The target was a DED domain-containing protein from Bacilli, possibly a single domain of a larger chain. Its site was a largely helical surface with a short loop, where nonpolar side chains lay among charged and polar ones.

The target sequence was: MANLKRNMIELVTDVKEGELVTKKYLTPPFIPLTVVYTAIDLISEIEKENKASEKDLIDKLIDFVAKDLYKEQFSKDELINGLHAPDAIGVLQAQIMFIAQGQQSDETKKFLEKKN

The binder, a nanobody, started as: EVQLLESGGGLVQPGGSLRLSCAASGRSLSEFRTAWFRQAPGKERELVSEIKLLGDTKYADSVKGRFTISRDNSKNTLYLQMNSLKPEDTAVYYCNARQVLRLSNKEYWGQGTLVTVSS

This is the structural model for those sequences.
């Protein structure tokens, strides 16, 4: 299987002299169905009318992205501290939607085009 | 940011069909709960149909069996196929995209497209 679908996330690792230092990560080249099942359960929970507290749901989303999706290429702390807060929830939701529906982010597409 | 642009509205006879399109730019529609709403003159805006994050669809009772919502992620476009149109379907139809977690509380609307069902 060549060219399996992957997604990318970019995390801020430092701020030097007013400039962002970032690192880009790709999802593993193979992602088992168990990860998809976990993603679907979490999305279903997020969509419930009487859902759990949003903090609890955001914590679960962070755990999913760091541990299940990116296989601890970065820690939860690196993820939490590496996302610009106004965009963070949208970025996390886009990552879980990649697994649930196979949709690569625009940033991933641009990154992979550059490597070619 | 997401920009939504509807098209496909117009004048149609009862029993006719129309297909509405909502082209999105900025972000993928797959990231959102996406929906069509409509507002007839003098009435409140009402949900017509939606696609949830996992692709499940919901329809207002008044349109079940006649309307079909769909989304083409490769074109980043939401559609509403409207068949067996009735005068009661006359309204401005709006495309809607909403993030589900309330802390983000981001919701986006198109400008609307007018559908008139008349002899």
């Amino acid at each position: 299987m060549a060219n399996l679908k992957r997604n990318m996330i970019e995390l801020v690792t430092d701020v030097k002299e007013g400039e962002l230092v970032t690192k880009k990560y790709l999802t593993p080249p193979f992602i088992p169905l168990t990860v998809v099942y976990t993603a679907i359960d979490l999305i279903s929970e997020i969509e419930k009318e009487n859902k759990a507290s949003e903090k609890d749901l955001i914590d679960k989303l962070i755990d999913f992205v760091a541990k299940d999706l990116y296989k601890e290429q970065f820690s939860k702390d690196e993820l939490i501290n590496g996302l610009h807060a106004p965009d963070a929830i949208g970025v996390l939701q886009a990552q879980i939607m990649f697994i649930a529906q196979g949709q690569q982010s625009d940033e991933t597409k641009k990154f992979l085009e550059k490597k070619n | 940011e997401v920009q939504l642009l509807e098209s496909g509205g117009g004048l149609v006879q009862p029993g006719g069909s129309l297909r509405l399109s909502c082209a999105a730019s900025g972000r993928s529609l797959s990231e959102f709960r996406t929906a069509w709403f409509r507002q007839a003159p003098g009435k409140e805006r009402e949900l017509v149909s939606e696609i949830k994050l996992l692709g499940d669809t919901k329809y207002a009772d008044s349109v079940k069996g006649r309307f079909t919502i769909s989304r083409d992620n490769s074109k980043n476009t939401l559609y509403l196929q409207m068949n067996s149109l009735k005068p009661e379907d006359t309204a401005v139809y709006y495309c809607n995209a909403r993030q589900v977690l309330r802390l983000s509380n981001k919701e986006y609307w198109g400008q609307g497209t007018l559908v008139t069902v008349s002899s």

Every structure and outcome described here reflects how a prediction model saw the interface, not a laboratory measurement. Each variant was made from the best design so far, the incumbent, and compared with it. All changes were in the binder's three recognition loops, CDR1 to CDR3.

The first variant, E31I in CDR1 with K52R in CDR2, was predicted to bind better than the start, which the model could not place reliably. I31 rested against the target's Q93 and A94, while R52 formed a salt bridge with target E47 and a hydrogen bond to its backbone. Replacing an acid with a nonpolar group may have helped, as may arginine's ability to donate several hydrogen bonds. Both changes were kept.

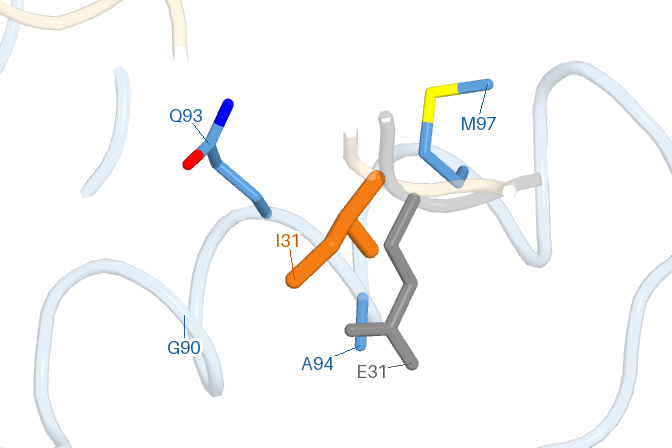
The binder's E31I is shown with the old side chain in gray, the new one in orange, and target G90, Q93, A94 and M97 in blue. These views use one predicted model apiece and draw its polar contacts as dashes; the discussion ignores those that don't recur across predictions.

R52P with L53F underperformed by a wide margin in silico. In the incumbent, both CDR2 residues held target E47, and L53 also lay against the target's I43 and M97; the variant had no dependable pose. Proline cannot form a salt bridge, and phenylalanine may have fitted poorly in leucine's place, so either could have been responsible.

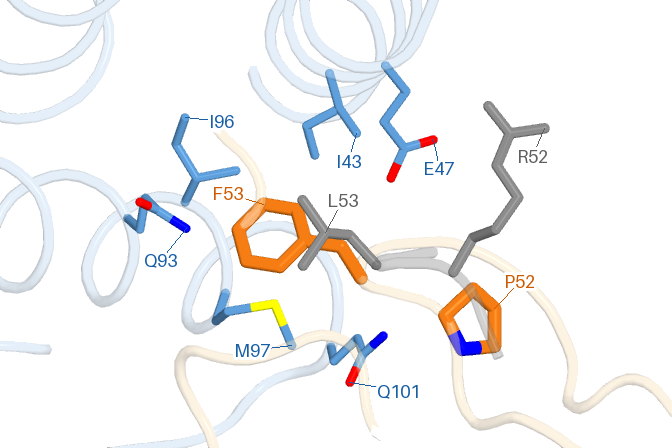
R52P and L53F are shown with target I43, E47, M97 and Q101.

R52Y, paired with L101I in CDR3, left predicted binding about the same and was not adopted. Y52 still touched target E47, without the salt bridge or hydrogen bond. I101 kept leucine's contacts with target I46 and I89 and traded L57 for I58. The charge at binder position 52 thus seemed dispensable, unless isoleucine offset its loss.

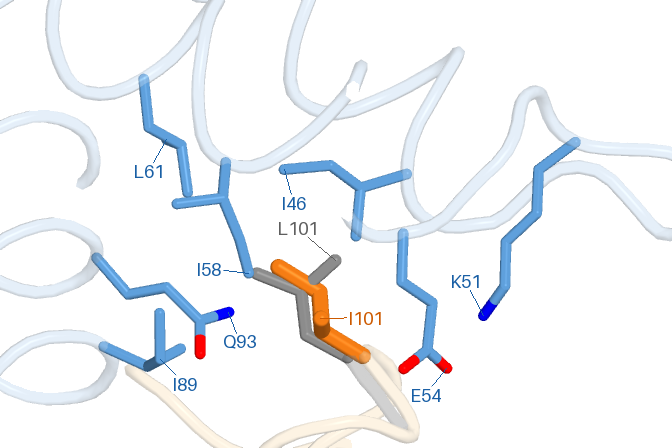
L101I appears among target I46, I58, L61 and I89.

The combination of L53P and L101V was inferior by the score. Both leucines had met nonpolar target residues, L53 at I43 and M97, and L101 at I46, L57 and I89, and without them the model settled on no clear arrangement. Proline restricts the backbone and lacks an amide hydrogen, which may have disrupted the main-chain bond from position 53 to target E47.

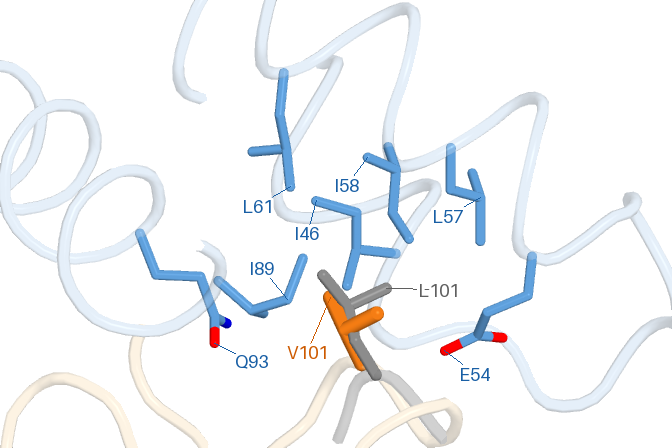
L101V is drawn beside target I46, L57, L61 and I89.

V100P alone, in CDR3, performed about as well in silico as the incumbent, which stayed. Valine had only grazed the target, whereas proline sat against target I46 and made a backbone hydrogen bond to target K51. The ring was accommodated, but the added contacts brought no evident advantage.

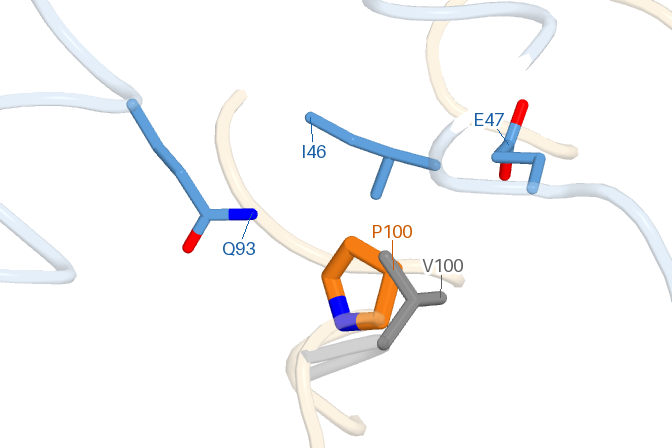
V100P is shown near target I46, E47 and Q93.

With R33L in CDR1 and L53E, the nanobody was far less likely to bind, by the model. No convincing complex emerged. One change removed a salt bridge and a hydrogen bond to target E47; the other put a carboxylate where leucine had touched that same acid and its nonpolar neighbors. Lost attraction and new repulsion plausibly acted together.

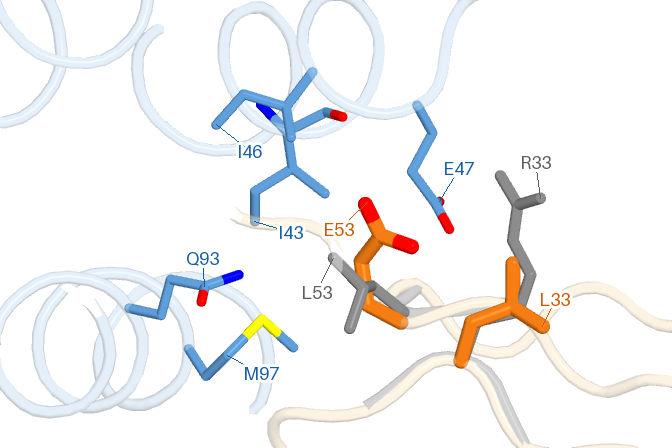
R33L and L53E, laid onto the earlier design's pose, are shown with target I43, E47 and M97.

A variant carrying R27K in CDR1 and L53N was predicted to bind worse. Its placement became uncertain. R27 had merely brushed the target's G90 and V91, and lysine preserved its charge, so the likelier cause was asparagine, a polar substitute for the leucine that had covered target I43 and M97.

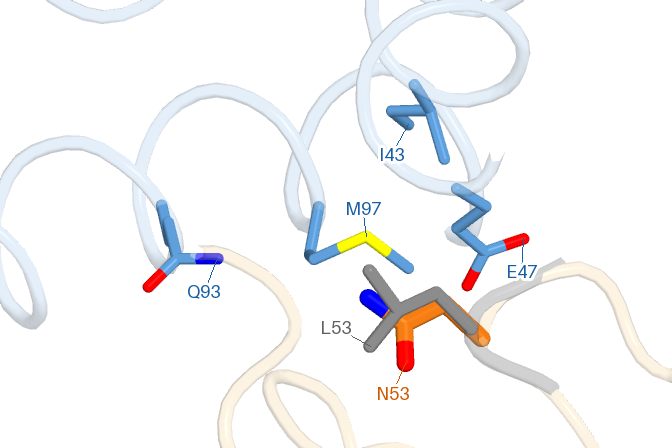
L53N appears with target I43, E47, Q93 and M97.

The single change L101D was far inferior by the score. Leucine had nestled among the target's I46, L57 and I89, and with aspartate the model found no reliable fit. Burying a carboxylate strips away its water, and this hydrocarbon patch presumably offered nothing in return.

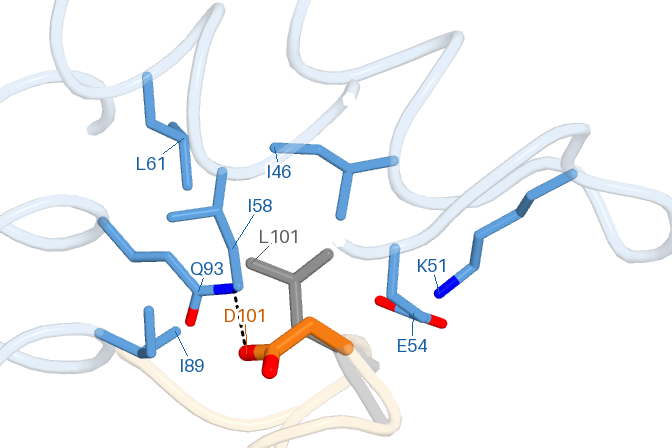
L101D is drawn among target I46, E54, I58, L61 and I89.

Q99N with L101V, both in CDR3, outperformed the incumbent in silico and replaced it. The shorter N99 retained the hydrogen bond to target Q93, while V101 kept target I46 and I89, left L57, and reached L61 and Q93. The binder's R27 also gained a salt bridge with target D87. Smaller side chains may have let the loop reseat, and valine's acceptance here suggested that proline was the trouble in the earlier L53P and L101V pair.

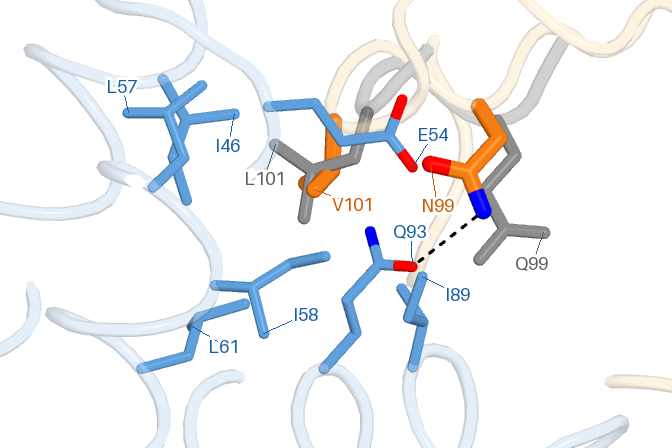
Q99N and L101V are shown with target I46, L61, I89 and Q93.

V100P returned alongside N105R, also in CDR3, and this variant was predicted to bind better; both changes were carried forward. P100 added contact with target I46 and kept valine's backbone bond to target K51. N105 had skimmed that lysine, and R105 had no consistent target partner. Elsewhere, binder R33 paired with target E49, and binder L53 regained contact with target M97. V100P had been neutral in an earlier background, and the contacts did not establish which change mattered.

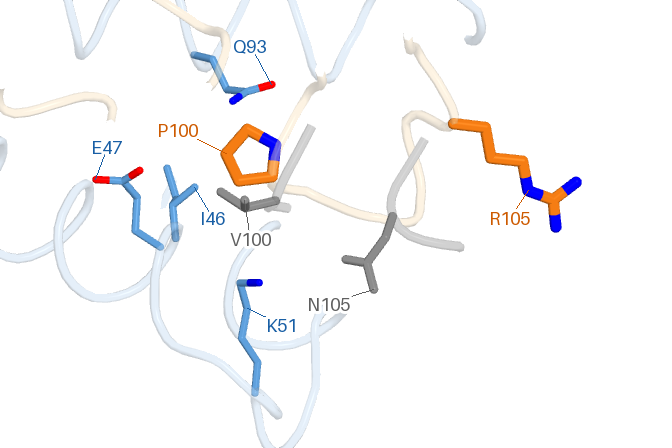
V100P and N105R appear with target I46, E47, K51 and Q93.

I31Q together with R102K in CDR3 made binding much less likely, by the model. I31 had covered the target's G90, Q93 and A94, but glutamine touched only A94. K102 kept a backbone hydrogen bond to target E54 without arginine's salt bridge. Reduced nonpolar contact, the missing ion pair, or both could account for the decline.

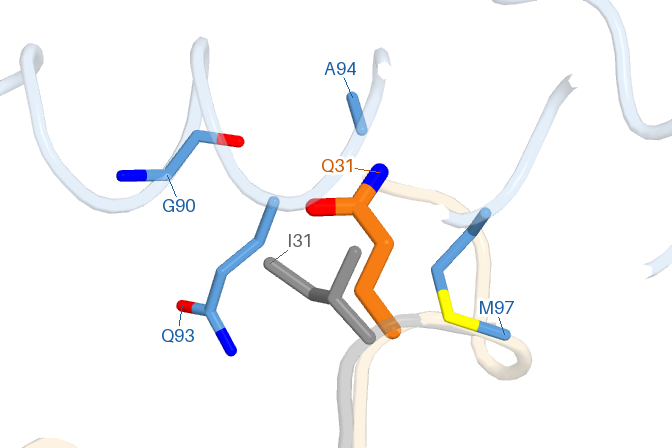
I31Q is drawn beside target G90, Q93, A94 and M97.

P100H on its own was predicted to bind far worse. Proline's contacts with target I46 and K51 gave way to an ill-defined complex. The larger, polar imidazole probably did not suit a space that had accepted valine and proline.

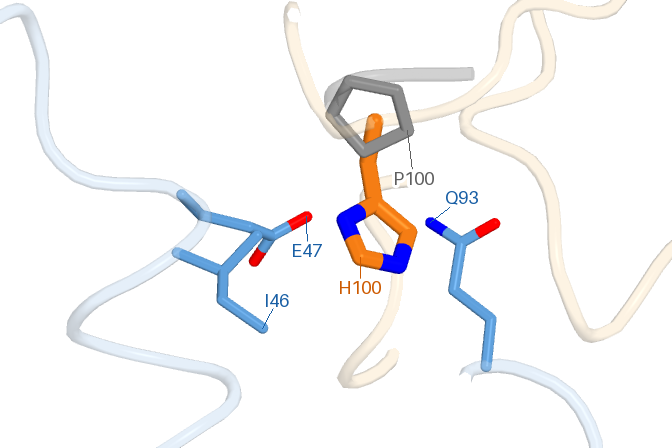
P100H is shown near target I46, E47 and Q93.

L54K in CDR2 with S104A in CDR3 came out roughly level by the score, and neither was retained. K54 touched target I43 as leucine had, probably through its hydrocarbon stem, and added a hydrogen bond to target S44. A104, like serine, lay against target I89. Both positions appeared to allow some latitude.

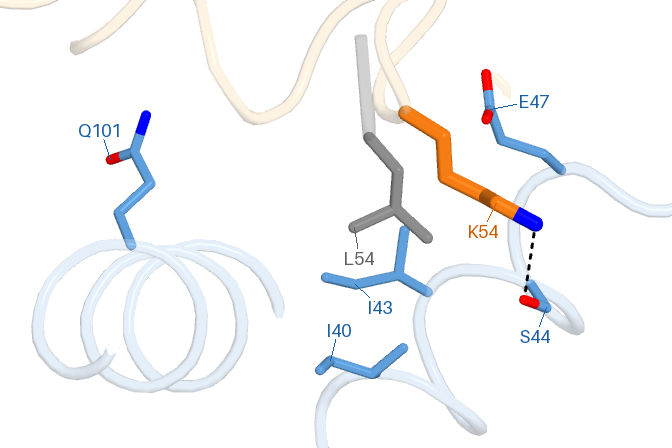
L54K appears with target I40, I43, S44 and E47.

L103R, a single change in CDR3, was superior by the score and became the incumbent. Leucine had leaned on target E54. Arginine preserved the backbone bond to that residue, lay against target L57, and formed hydrogen bonds to the target's main chain at I46, K48, N50 and A52, as well as to the N50 side chain. Its guanidinium group seemed well matched to the carbonyl oxygens gathered where helix gave way to loop.

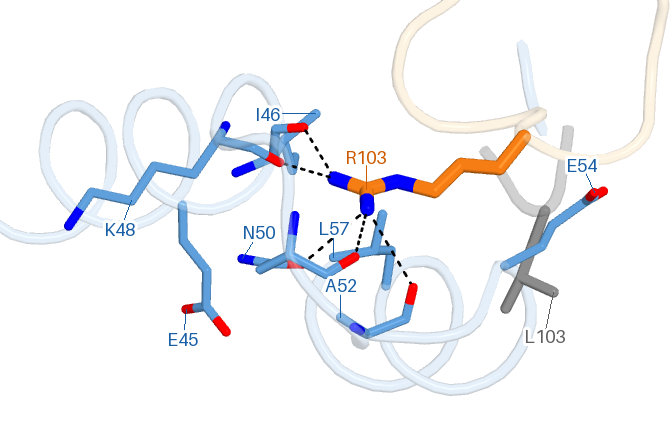
L103R is shown with the old binder laid onto the new pose, beside target I46, K48, N50, A52, E54 and L57.

P100W underperformed heavily in silico. Tryptophan kept the contact with target I46 and added Q93, but binder V101 lost target I46 and L61, and binder L53 lost target M97. The bulky ring apparently displaced its neighbors, supporting the size limit suggested by histidine.

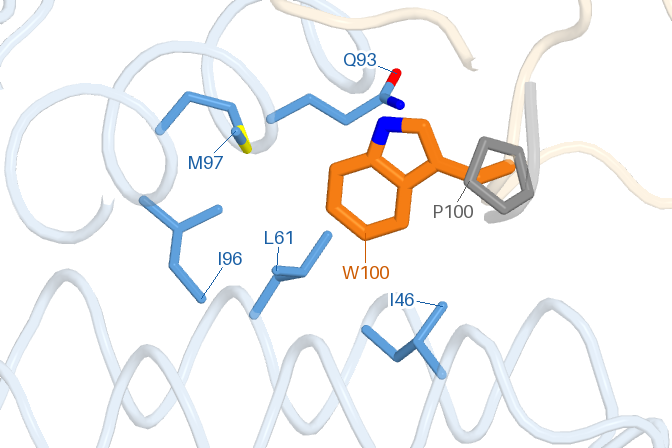
P100W is drawn among target I46, L61, Q93, I96 and M97.

N99Y with R102I was less likely to bind, by the model. Tyrosine spread over the target's I89, G90 and Q93 but gave up the hydrogen bond to Q93. Isoleucine still touched target E54 and I89, without the salt bridge. The extra packing seemed not to repay the lost polar interactions.

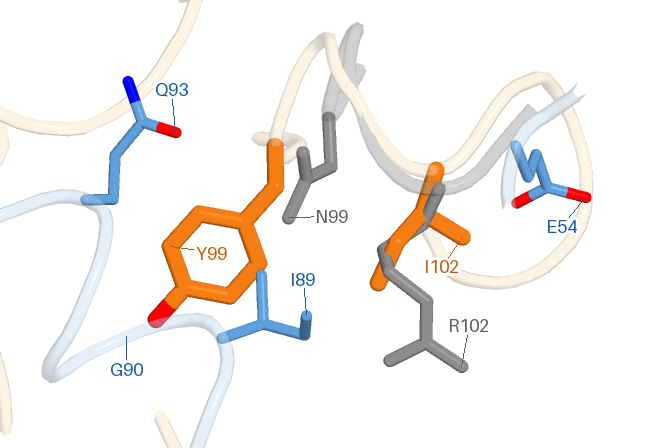
N99Y and R102I appear with target E54, I89, G90 and Q93.

Combining R52I with L54Y gave a variant predicted to bind much worse. I52 stayed against target E47 but lost the hydrogen bond to its backbone, while Y54 extended from target I43 to I40 and Q101. Binder R103 meanwhile lost its bonds to target K48 and N50. Because R52Y had earlier been tolerated without the E47 bond, this wider disturbance may have mattered more.

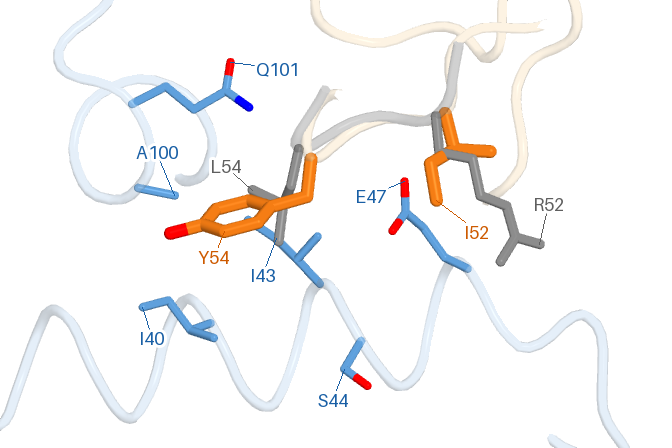
R52I and L54Y are shown with target I40, I43, E47 and Q101.

N99D with R103K was markedly inferior by the score. D99 maintained the hydrogen bond to target Q93, whereas K103 made only glancing contact with the loop that arginine had held. Lysine carries the same charge but lacks arginine's broad, planar array of donors, so geometry was probably important, although a cost from the new acid could not be excluded.

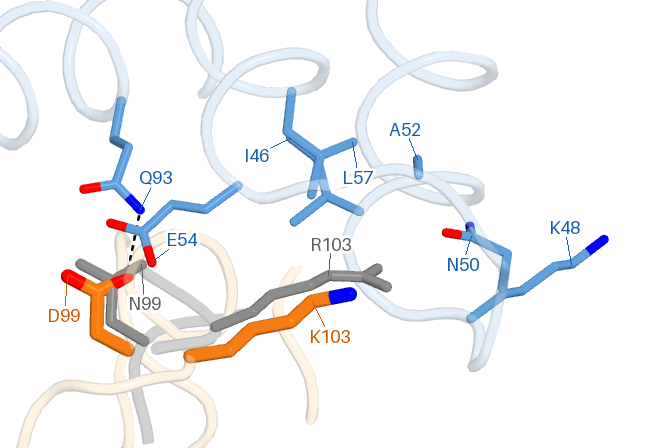
N99D and R103K are drawn with target I46, K48, N50, A52 and Q93.

L53N with P100L underperformed severely in silico. N53 kept target M97 but no longer packed against I43 or E47. L100 touched more of the target than proline had, yet binder V101 lost target Q93 and binder R103 lost its bond to target K48. The result agreed with earlier signs against polarity at binder position 53 and bulk at 100, without separating them.

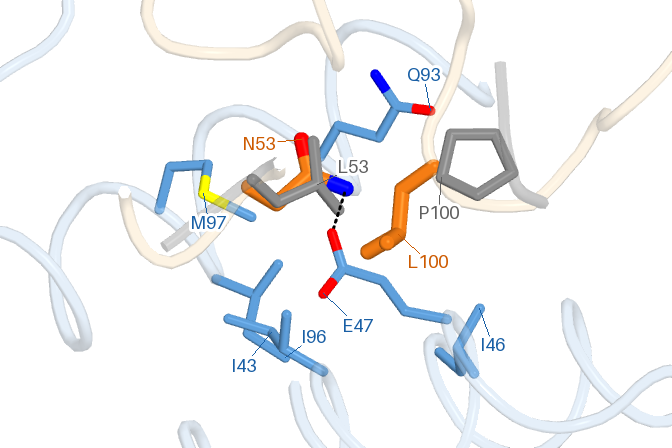
L53N and P100L appear with target I43, I46, E47, Q93 and M97.

The best design overall was the incumbent established by L103R, which carried E31I, K52R, Q99N, V100P, L101V, L103R and N105R. It was predicted to bind far better than the start, though the model had only moderate confidence in its interface.

Its sequence was: EVQLLESGGGLVQPGGSLRLSCAASGRSLSIFRTAWFRQAPGKERELVSEIRLLGDTKYADSVKGRFTISRDNSKNTLYLQMNSLKPEDTAVYYCNARNPVRRSRKEYWGQGTLVTVSS

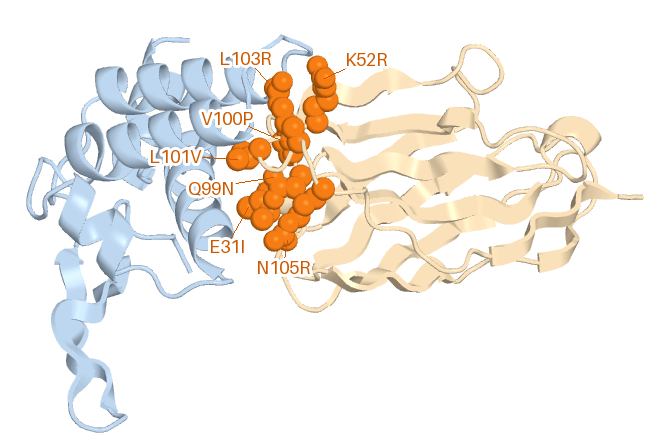
The final complex is shown with the target in pale blue, the binder in pale orange, and side chains that differ from the start as orange spheres.

The predictions favored a binder that set aliphatic side chains on the target's helices and arginines against its acids and loop backbone. The clearest evidence, from single changes, lay in CDR3: a compact proline or valine at 100, a nonpolar residue at 101 facing target I46, and arginine at 103 to engage the target's main chain from I46 to A52. Paired changes gave less direct support to isoleucine at 31, leucine at 53 against target I43 and M97, a small amide at 99 for target Q93, and arginines at 52 and 102 for target E47 and E54, though tyrosine was tolerated at 52. The model disfavored an acid at 101, bulky residues at 100, and every variant that replaced L53. Larger side chains that gained contacts of their own were not favored when the binder's V101 or R103 lost part of its hold.